# A Nanobody Against an EfeO-Type Cupredoxin-Like Protein

A phenylalanine in a proline-rich loop was the only aromatic residue at the site studied here, on an EfeO-type cupredoxin-like domain-containing protein from Nitrospira. The rest of the surface consisted largely of threonines and aliphatic side chains. A nanobody against this target was mutated in rounds, each variant being made from the running best and compared with it. All structures, and all gains, losses and neutral effects, were estimated by computation rather than measured.

Target sequence: MGACRLIGAVGLMIALQVAGTQAADVAQPVPPFVVPMAADGVQRATIILDSYSYTPNHVIVEAGKPVELTLTSVTTITPHNFIIKELSVEQDVSAGKTITIKFTPTQTGTFPIYCDKRLWPLPSHRNKGMEGKFEVK

Starting nanobody: QVQLQESGGGLVQAGGSLRLSCAASGSTSGIYFWGWYRQAPGKLRELVAAILSSGRTFYADSVKGRFTISRDNAKNTVYLQMNSLKAEDTAVYYCNAISFSGGSQDNYWGQGTQVTVSS

Folding the sequences together gives this model.
Amino acid sequence: MGACRLIGAVGLMIALQVAGTQAADVAQPVPPFVVPMAADGVQRATIILDSYSYTPNHVIVEAGKPVELTLTSVTTITPHNFIIKELSVEQDVSAGKTITIKFTPTQTGTFPIYCDKRLWPLPSHRNKGMEGKFEVK
Amino acid sequence: QVQLQESGGGLVQAGGSLRLSCAASGSTSGIYFWGWYRQAPGKLRELVAAILSSGRTFYADSVKGRFTISRDNAKNTVYLQMNSLKAEDTAVYYCNAISFSGGSQDNYWGQGTQVTVSS
């Protein structure tokens, strides 16, 4: 065990070099998405989770009717989640996984969607831009 | 408005290769996600590989290093090159494309193509 390959790198300095690149590589379309009601009465949408983004990031549903969201993460290592705190929705989405969640929102309003994942000392994924709006009419 | 047509499936020996194609017809200008999914009998459909409009790619751990997704924009076709095939790769493979245009999301699926890997 003789290597002078001690990893003496100051993690704080490395984190500063990485933290500045939110969303620089993808110009995702971000129109509000009014989720259509399927013939069975369910409001279905697919949301792609990528490094610091949801696509779409503004989703509009009708109150009192079932919602089914398919959450697909296309990150290779970085975990994400999908949080709508006011509606008690919190779903982890591991790197590369597809998860379907079902809920029926009854409270009308516009609520934040965000990812609260963070690797200290880097900014949270939300602060890097991983947020959106979930609108219940 | 977009139709996806898959081809290239079939029976192959373990260790062999196949190339799947997914040709899109119709207006593809709003597509931001292309995915290959697979579903084996009794299993849930799983994402195998994806390519975004930016060119960024994703691969499931189970296929990383063996499968390659690529896109030919001139032909509106997405490919899945599958090398070093294993029995575990036996499944129906589905092409998926998702578009946004004019405030509408459209989620397109192909009919599926069977891949069978014999040992």
């Amino acid at each position: 065990m003789g290597a002078c390959r001690l990893i003496g790198a100051v993690g704080l300095m490395i984190a500063l070099q990485v933290a500045g690149t939110q969303a620089a590589d993808v110009a995702q379309p971000v129109p509000p998405f009014v989720v259509p009601m399927a013939a069975d009465g369910v409001q279905r949408a697919t949301i792609i989770l990528d490094s610091y983004s949801y696509t779409p990031n503004h989703v509009i549903v009708e109150a009192g009717k079932p919602v089914e969201l398919t959450l697909t993460s296309v990150t290779t290592i970085t975990p994400h989640n999908f949080i709508i705190k006011e509606l008690s929705v919190e779903q982890d989405v591991s790197a590369g996984k597809t998860i379907t969640i079902k809920f029926t929102p009854t409270q009308t309003g516009t609520f934040p969607i965000y990812c609260d994942k963070r690797l200290w000392p880097l900014p949270s994924h939300r602060n890097k831009g991983m947020e959106g709006k979930f609108e219940v009419k | 408005q977009v139709q996806l047509q898959e081809s290239g499936g079939g029976l192959v020996q373990a260790g062999g290769s196949l190339r799947l194609s997914c040709a899109a017809s119709g207006s593809t200008s709003g597509i931001y996600f292309w995915g290959w999914y697979r579903q084996a009998p009794g299993k849930l459909r799983e994402l195998v590989a994806a390519i975004l409009s930016s060119g960024r790619t994703f691969y499931a751990d189970s296929v990383k290093g063996r499968f390659t997704i690529s896109r030919d924009n001139a032909k509106n076709t997405v490919y899945l090159q599958m090398n070093s095939l294993k029995a575990e790769d036996t499944a129906v493979y589905y092409c998926n494309a998702i578009s946004f245009s004019g405030g509408s999301q459209d989620n397109y699926w192909g009919q599926g193509t069977q891949v069978t890997v014999s040992s």

Numbering ran sequentially along each chain, without an antibody scheme. In the starting model, the binder's CDR1 residues Tyr32 and Phe33 lay against target Ile48. In CDR2, Arg56 formed a salt bridge with target Asp50, and Phe58 covered the target loop around Val74. From CDR3, Ile98 and Asn107 met target Thr46, while Phe100 and Gln105 reached the target's loop phenylalanine, Phe33.

## Round 1: Ser54Asn, Gly103Ser and Gln105Trp

Ser54Asn in CDR2, with Gly103Ser and Gln105Trp in CDR3, greatly improved predicted binding. Gln105 had rested on target Phe33 and hydrogen-bonded to the backbone of Thr46. The tryptophan spread across target Val30, Phe33, Thr55 and Pro56 and bonded to the backbone of Pro31. Asn54 made no stable contact, and Ser103 only grazed the target.

The pose shifted: binder Tyr37 engaged target Thr72, Tyr32 gained a hydrogen bond to target Thr55, and Phe100 left target Phe33 and Pro56. An indole offers a broad nonpolar face and a hydrogen-bond donor, which plausibly suited these loops, although this round did not isolate its contribution. All three mutations were carried forward.

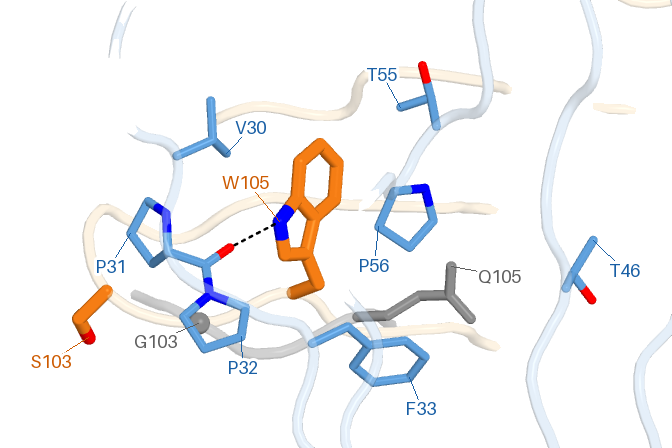
Gln105Trp and Gly103Ser, with old side chains in gray and new ones in orange, beside target residues in blue, including Val30, Pro31, Phe33 and Pro56. In every panel, a dashed line is a polar contact in that particular model; only those that persist from model to model count as bonds in the text.

## Round 2: Phe33Tyr, Phe58Thr and Asp106Trp

The combination of Phe33Tyr, Phe58Thr and Asp106Trp was predicted to be strongly deleterious. Binder Phe33 had contacted target Ile48, Phe58 had covered target Val74 and Gly96, and Asp106 in CDR3 had only brushed target Phe33. The variant could not be placed reliably, so its contacts were unknown. Threonine may have been too small to replace a ring, but the other mutations could also have been responsible.

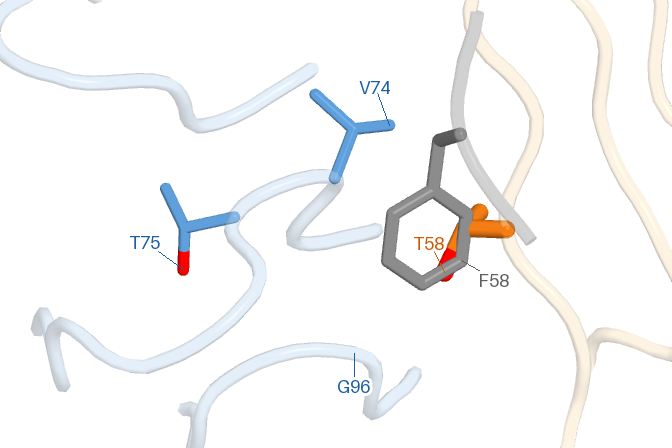
Phe58Thr beside target Val74, Thr75 and Gly96.

## Round 3: Phe100Met and Ser101Tyr

With Phe100Met and Ser101Tyr in CDR3, predicted binding was sharply reduced. Phe100 had leaned on target Pro31, whereas Ser101 had no regular partner. Aromatic rings stack well on proline, and flexible methionine may have been a poor substitute. No dependable model of the complex emerged to separate that possibility from the added bulk of tyrosine.

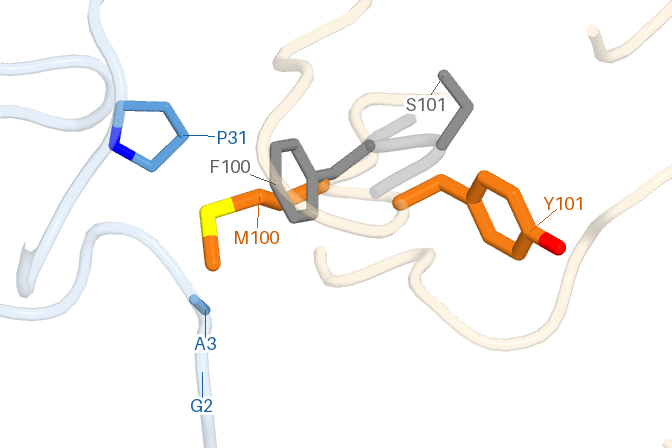
Phe100Met and Ser101Tyr with target Gly2, Ala3 and Pro31.

## Round 4: Tyr32His, Ser53Asn and Trp105Gln

The variant bearing Tyr32His, Ser53Asn and Trp105Gln was far inferior by the score. It gave up both the tyrosine that joined target Ile48 and Thr55 and the indole lying against target Phe33 and its neighbours. Ser53 in CDR2 had made no lasting contact. The new binding geometry was uncertain, but making both aromatic residues smaller and more polar probably sacrificed nonpolar burial.

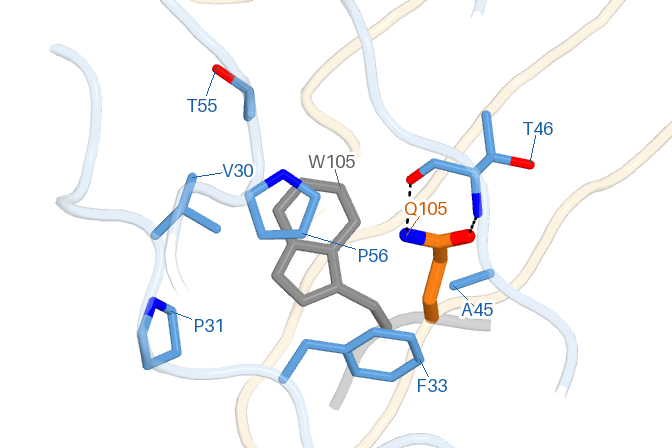
Trp105Gln among target Val30, Pro31, Phe33, Thr46 and Pro56.

## Round 5: Tyr32Gly, Arg56His and Asp106Trp

Together, Tyr32Gly, Arg56His and Asp106Trp were predicted to be severely damaging. Glycine left no side chain to meet target Ile48 and Thr55. Histidine, shorter than arginine and mostly uncharged, was unlikely to preserve the salt bridge to target Asp50, and the tryptophan added bulk at the margin of the interface. These explanations remained inferences, since the variant had no trustworthy pose.

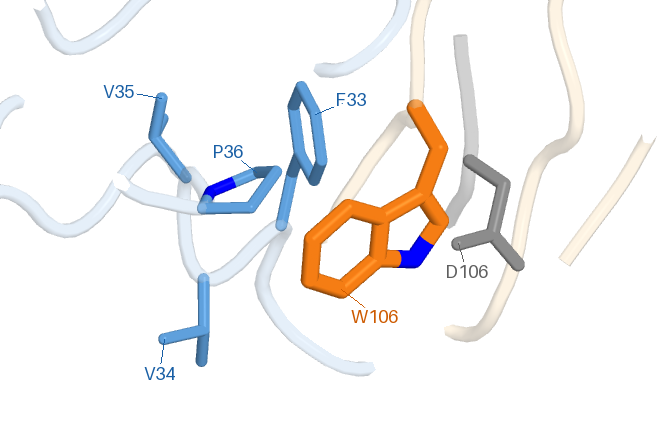
Asp106Trp, with the variant laid onto the earlier design's pose, near target Phe33, Val34, Val35 and Pro36.

## Round 6: Leu52Phe, Ser104Tyr and Asp106Tyr

Predicted binding was much reduced by Leu52Phe in CDR2 combined with Ser104Tyr and Asp106Tyr in CDR3. The original residues had only skimmed target Asp50, Pro32 and Phe33, respectively. Placing aromatic rings at these peripheral positions yielded no convincing complex. Crowding or altered loop conformations were possible causes, but the contacts did not settle the matter.

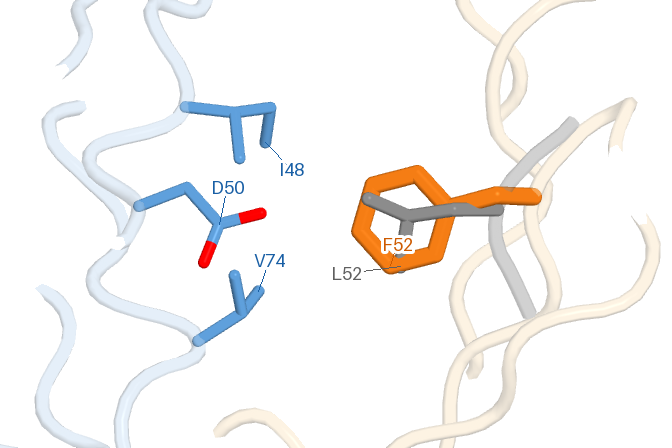
Leu52Phe near target Ile48, Asp50 and Val74.

## Round 7: Tyr32Gly

On its own, Tyr32Gly was predicted to be highly deleterious. The tyrosine had packed against target Ile48 and Thr55 and hydrogen-bonded to the latter, and without it the nanobody could not be positioned with confidence. This single mutation showed that the model depended on binder position 32. The ring probably shielded the nonpolar parts of these strand residues, and glycine may also have loosened CDR1.

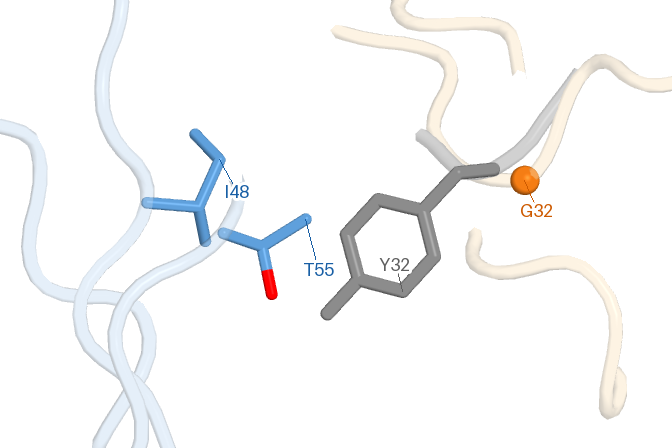
Tyr32Gly opposite target Ile48 and Thr55.

## Round 8: Phe58Trp and Asp106Gly

Pairing Phe58Trp with Asp106Gly gave a design far inferior by the score. Phe58 had fitted against target Val74 and Gly96, while Asp106 had hardly reached the target. No reliable arrangement was found for the variant. The indole may have fitted that surface poorly, or glycine may have made CDR3 too flexible. The round 1 design remained the running best.

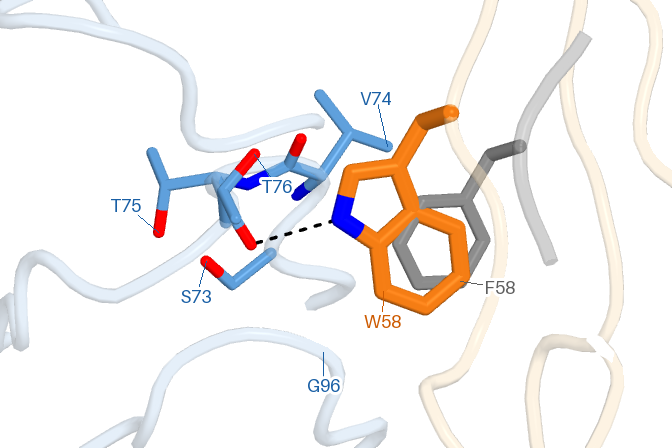
Phe58Trp beside target Ser73, Val74, Thr75, Thr76 and Gly96.

## Round 9: Thr28Ile and Ile98Val

Thr28Ile in CDR1 and Ile98Val in CDR3 were jointly predicted to be beneficial. Position 28 had no steady partner before or after. Valine, one carbon smaller than isoleucine, kept the contact with target Thr46 but lost that with Ile48.

Elsewhere, binder Asn96 gained a hydrogen bond to target Thr46, Phe100 reached target Val30, and Trp109 met target Thr70. Hydrogen bonds from binder Tyr32 to target Thr55 and from binder Asn107 to the target Thr46 backbone disappeared. The smaller side chain may have let the surfaces settle together, though neither mutation was tested alone. Both entered the running best.

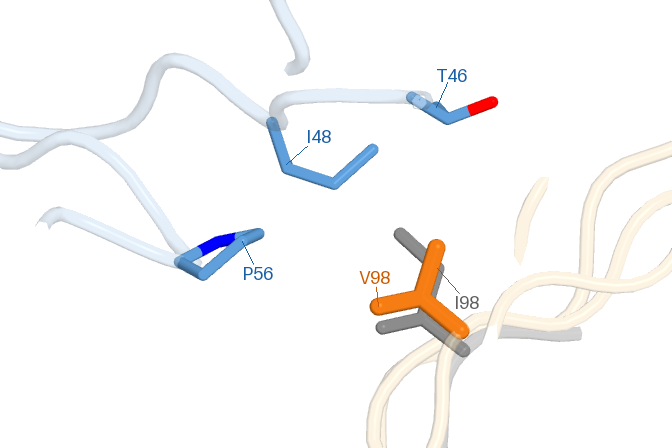
Ile98Val with target Thr46, Ile48 and Pro56.

## Round 10: Asn96Ser

Asn96Ser, at the base of CDR3, was predicted to be strongly advantageous. Asparagine had both touched and hydrogen-bonded to target Thr46, whereas serine made no persistent contact. New packing appeared elsewhere: binder Phe33 on target Val74, Phe58 on target Thr76, and Val98 on target Ile48.

An interfacial hydrogen bond must repay the cost of removing water from its partners. This one may have earned little while the asparagine held nearby nonpolar surfaces apart. Serine was carried forward.

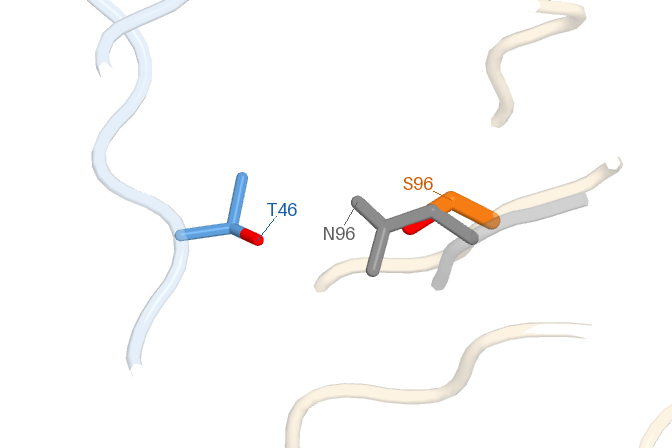
Asn96Ser beside target Thr46.

## Round 11: Arg56Tyr, Phe58Ile and Trp105Glu

Arg56Tyr, Phe58Ile and Trp105Glu greatly reduced predicted binding. They removed the charge paired with target Asp50, the ring over target Val74, Thr76 and Gly96, and the indole against target Phe33. Glutamate seemed particularly ill suited to a largely nonpolar patch, but with several changes and no credible pose, the loss could not be apportioned.

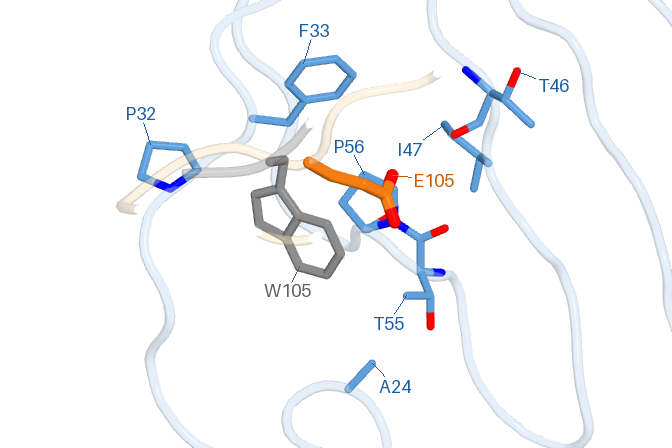
Trp105Glu, with the variant laid onto the earlier design's pose, near target Pro32, Phe33, Thr55 and Pro56.

## Round 12: Tyr32Phe, Ser103Tyr and Trp105Gln

A strongly damaging effect was predicted for Tyr32Phe with Ser103Tyr and Trp105Gln. Phenylalanine retained the ring that had met target Ile48 and Thr55, and Ser103 had merely brushed target Pro31. The complex was not modelled with confidence. Loss of the extensive Trp105 contacts was the likeliest cause, consistent with round 4, although other mutations accompanied it both times.

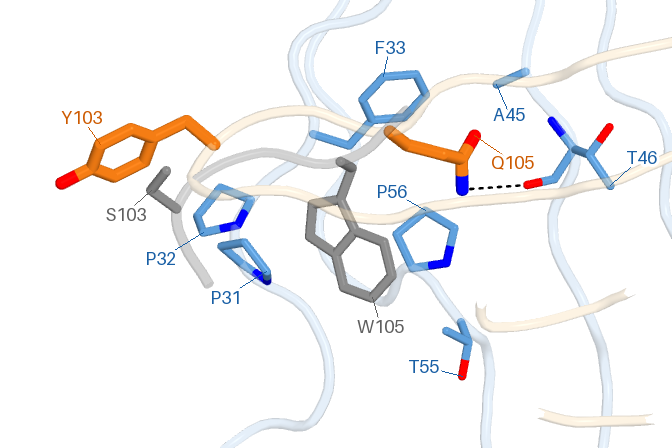
Trp105Gln and Ser103Tyr with target Pro31, Pro32, Phe33, Thr55 and Pro56.

## Round 13: Phe100Asp

The single mutant Phe100Asp was inferior by the score. Phenylalanine had covered target Val30 and Pro31, whereas aspartate only grazed Pro31. A short, charged side chain presumably offered little to these nonpolar residues. Binder Trp105 gained packing against target Pro31, which may have cushioned the loss, but the mutation was not kept.

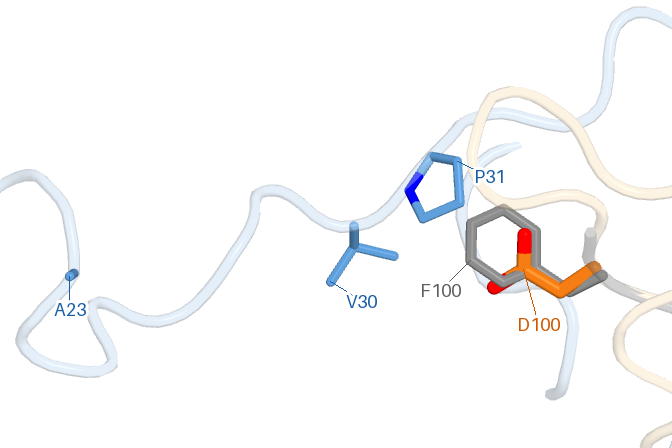
Phe100Asp near target Ala23, Val30 and Pro31.

## Round 14: Trp105Ile

Trp105Ile alone was predicted to be strongly deleterious. Isoleucine still touched target Phe33 and Pro56, but lost Val30, Thr55 and the hydrogen bond to the Pro31 backbone. Binder Phe58 also parted from target Thr76, and Val98 from target Thr46. Hydrophobicity by itself thus appeared insufficient at position 105, where the indole's breadth and its donor group probably both mattered.

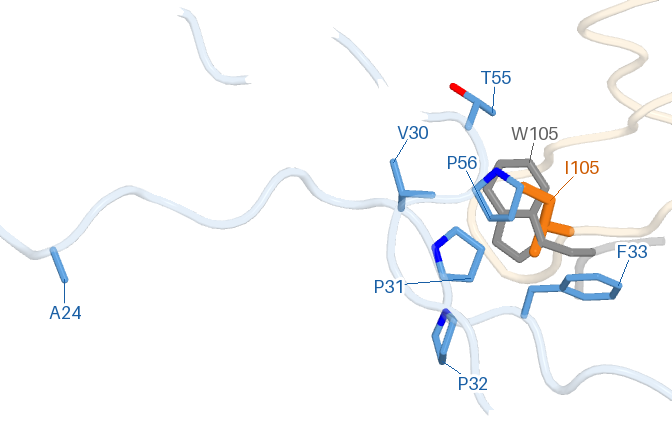
Trp105Ile among target Val30, Pro31, Phe33, Thr55 and Pro56.

## Round 15: Tyr32Lys, Phe33Tyr and Leu52Phe

After Tyr32Lys, Phe33Tyr and Leu52Phe, predicted binding was severely reduced. Lysine kept none of the tyrosine's hold on target Ile48 and Thr55. Binder Tyr33 retained target Ile48 but lost Thr72 and Val74, perhaps because its hydroxyl was hard to accommodate. Phe52 settled on target Val74, while Val98 lost target Thr46. The added CDR2 packing apparently could not offset these losses.

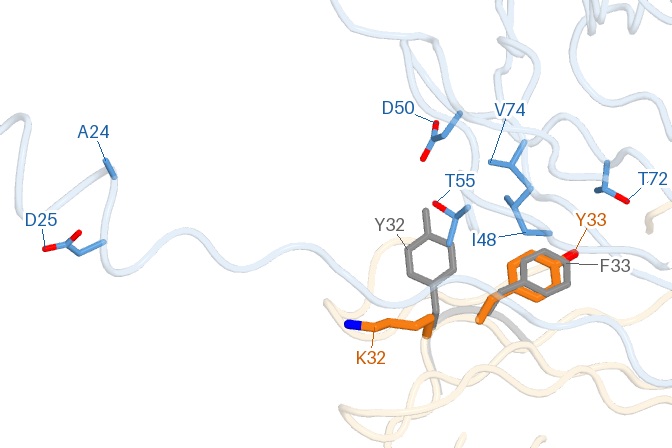
Phe33Tyr and Tyr32Lys with target Ile48, Asp50, Thr55, Thr72 and Val74.

## Round 16: Tyr32Trp, Arg56Phe and Phe100Tyr

By the score, the design with Tyr32Trp, Arg56Phe and Phe100Tyr was far inferior. Trp32 preserved the contacts with target Ile48 and Thr55. Phe56 forfeited the salt bridge to target Asp50 and scarcely reached Val74, while Tyr100 kept target Pro31 but lost Val30. Binder Phe33 also withdrew from target Val74, and Val98 from target Thr46 and Ile48. Both the missing charge pair and the looser packing may have contributed.

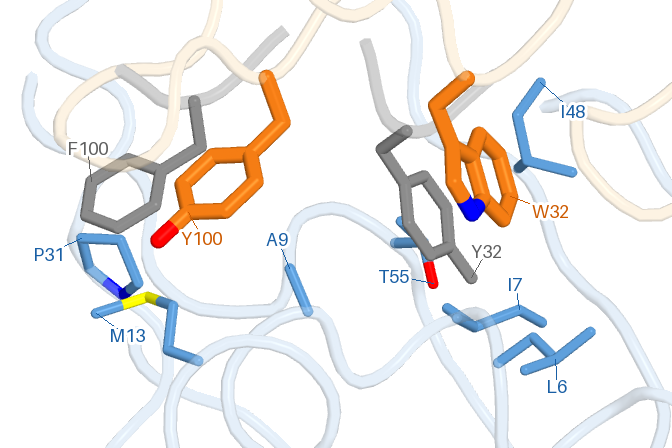
Tyr32Trp and Phe100Tyr with target residues including Pro31, Ile48 and Thr55.

## The resulting design

The best design overall came from round 10 and carried Thr28Ile, Ser54Asn, Asn96Ser, Ile98Val, Gly103Ser and Gln105Trp. It was far superior to the starting nanobody by the score, and its interface was predicted with confidence.

Final nanobody: QVQLQESGGGLVQAGGSLRLSCAASGSISGIYFWGWYRQAPGKLRELVAAILSNGRTFYADSVKGRFTISRDNAKNTVYLQMNSLKAEDTAVYYCSAVSFSGSSWDNYWGQGTQVTVSS

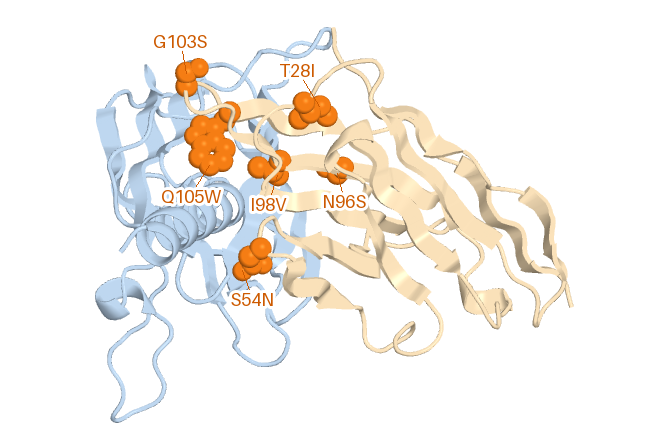
The whole final complex, with the target in pale blue, the binder in pale orange and the side chains that differ from the start as orange spheres.

## What the target asked of a binder

The predictions favored aromatic side chains fitted to the target's nonpolar patches. Single mutations gave the clearest support to binder Trp105, spanning target Val30, Phe33, Thr55 and Pro56 while bonding to the Pro31 backbone; Tyr32, over target Ile48 and Thr55; and Phe100, against target Val30 and Pro31. The favored design also kept binder Phe33 and Phe58 around target Val74, and the positive Arg56 opposite target Asp50, although these were only ever changed alongside other residues.

Near target Thr46, the predictions preferred small side chains: serine at binder position 96 and, less certainly, valine at 98. Binder Asn107 and Trp109 supplied hydrogen bonds to that threonine in the final model, while framework Tyr37 and Leu47 met target Thr72.

The predictions disfavored shrinking the principal aromatic residues or replacing them with charged ones. Combinations that removed the salt bridge or added large rings at the periphery also fared poorly.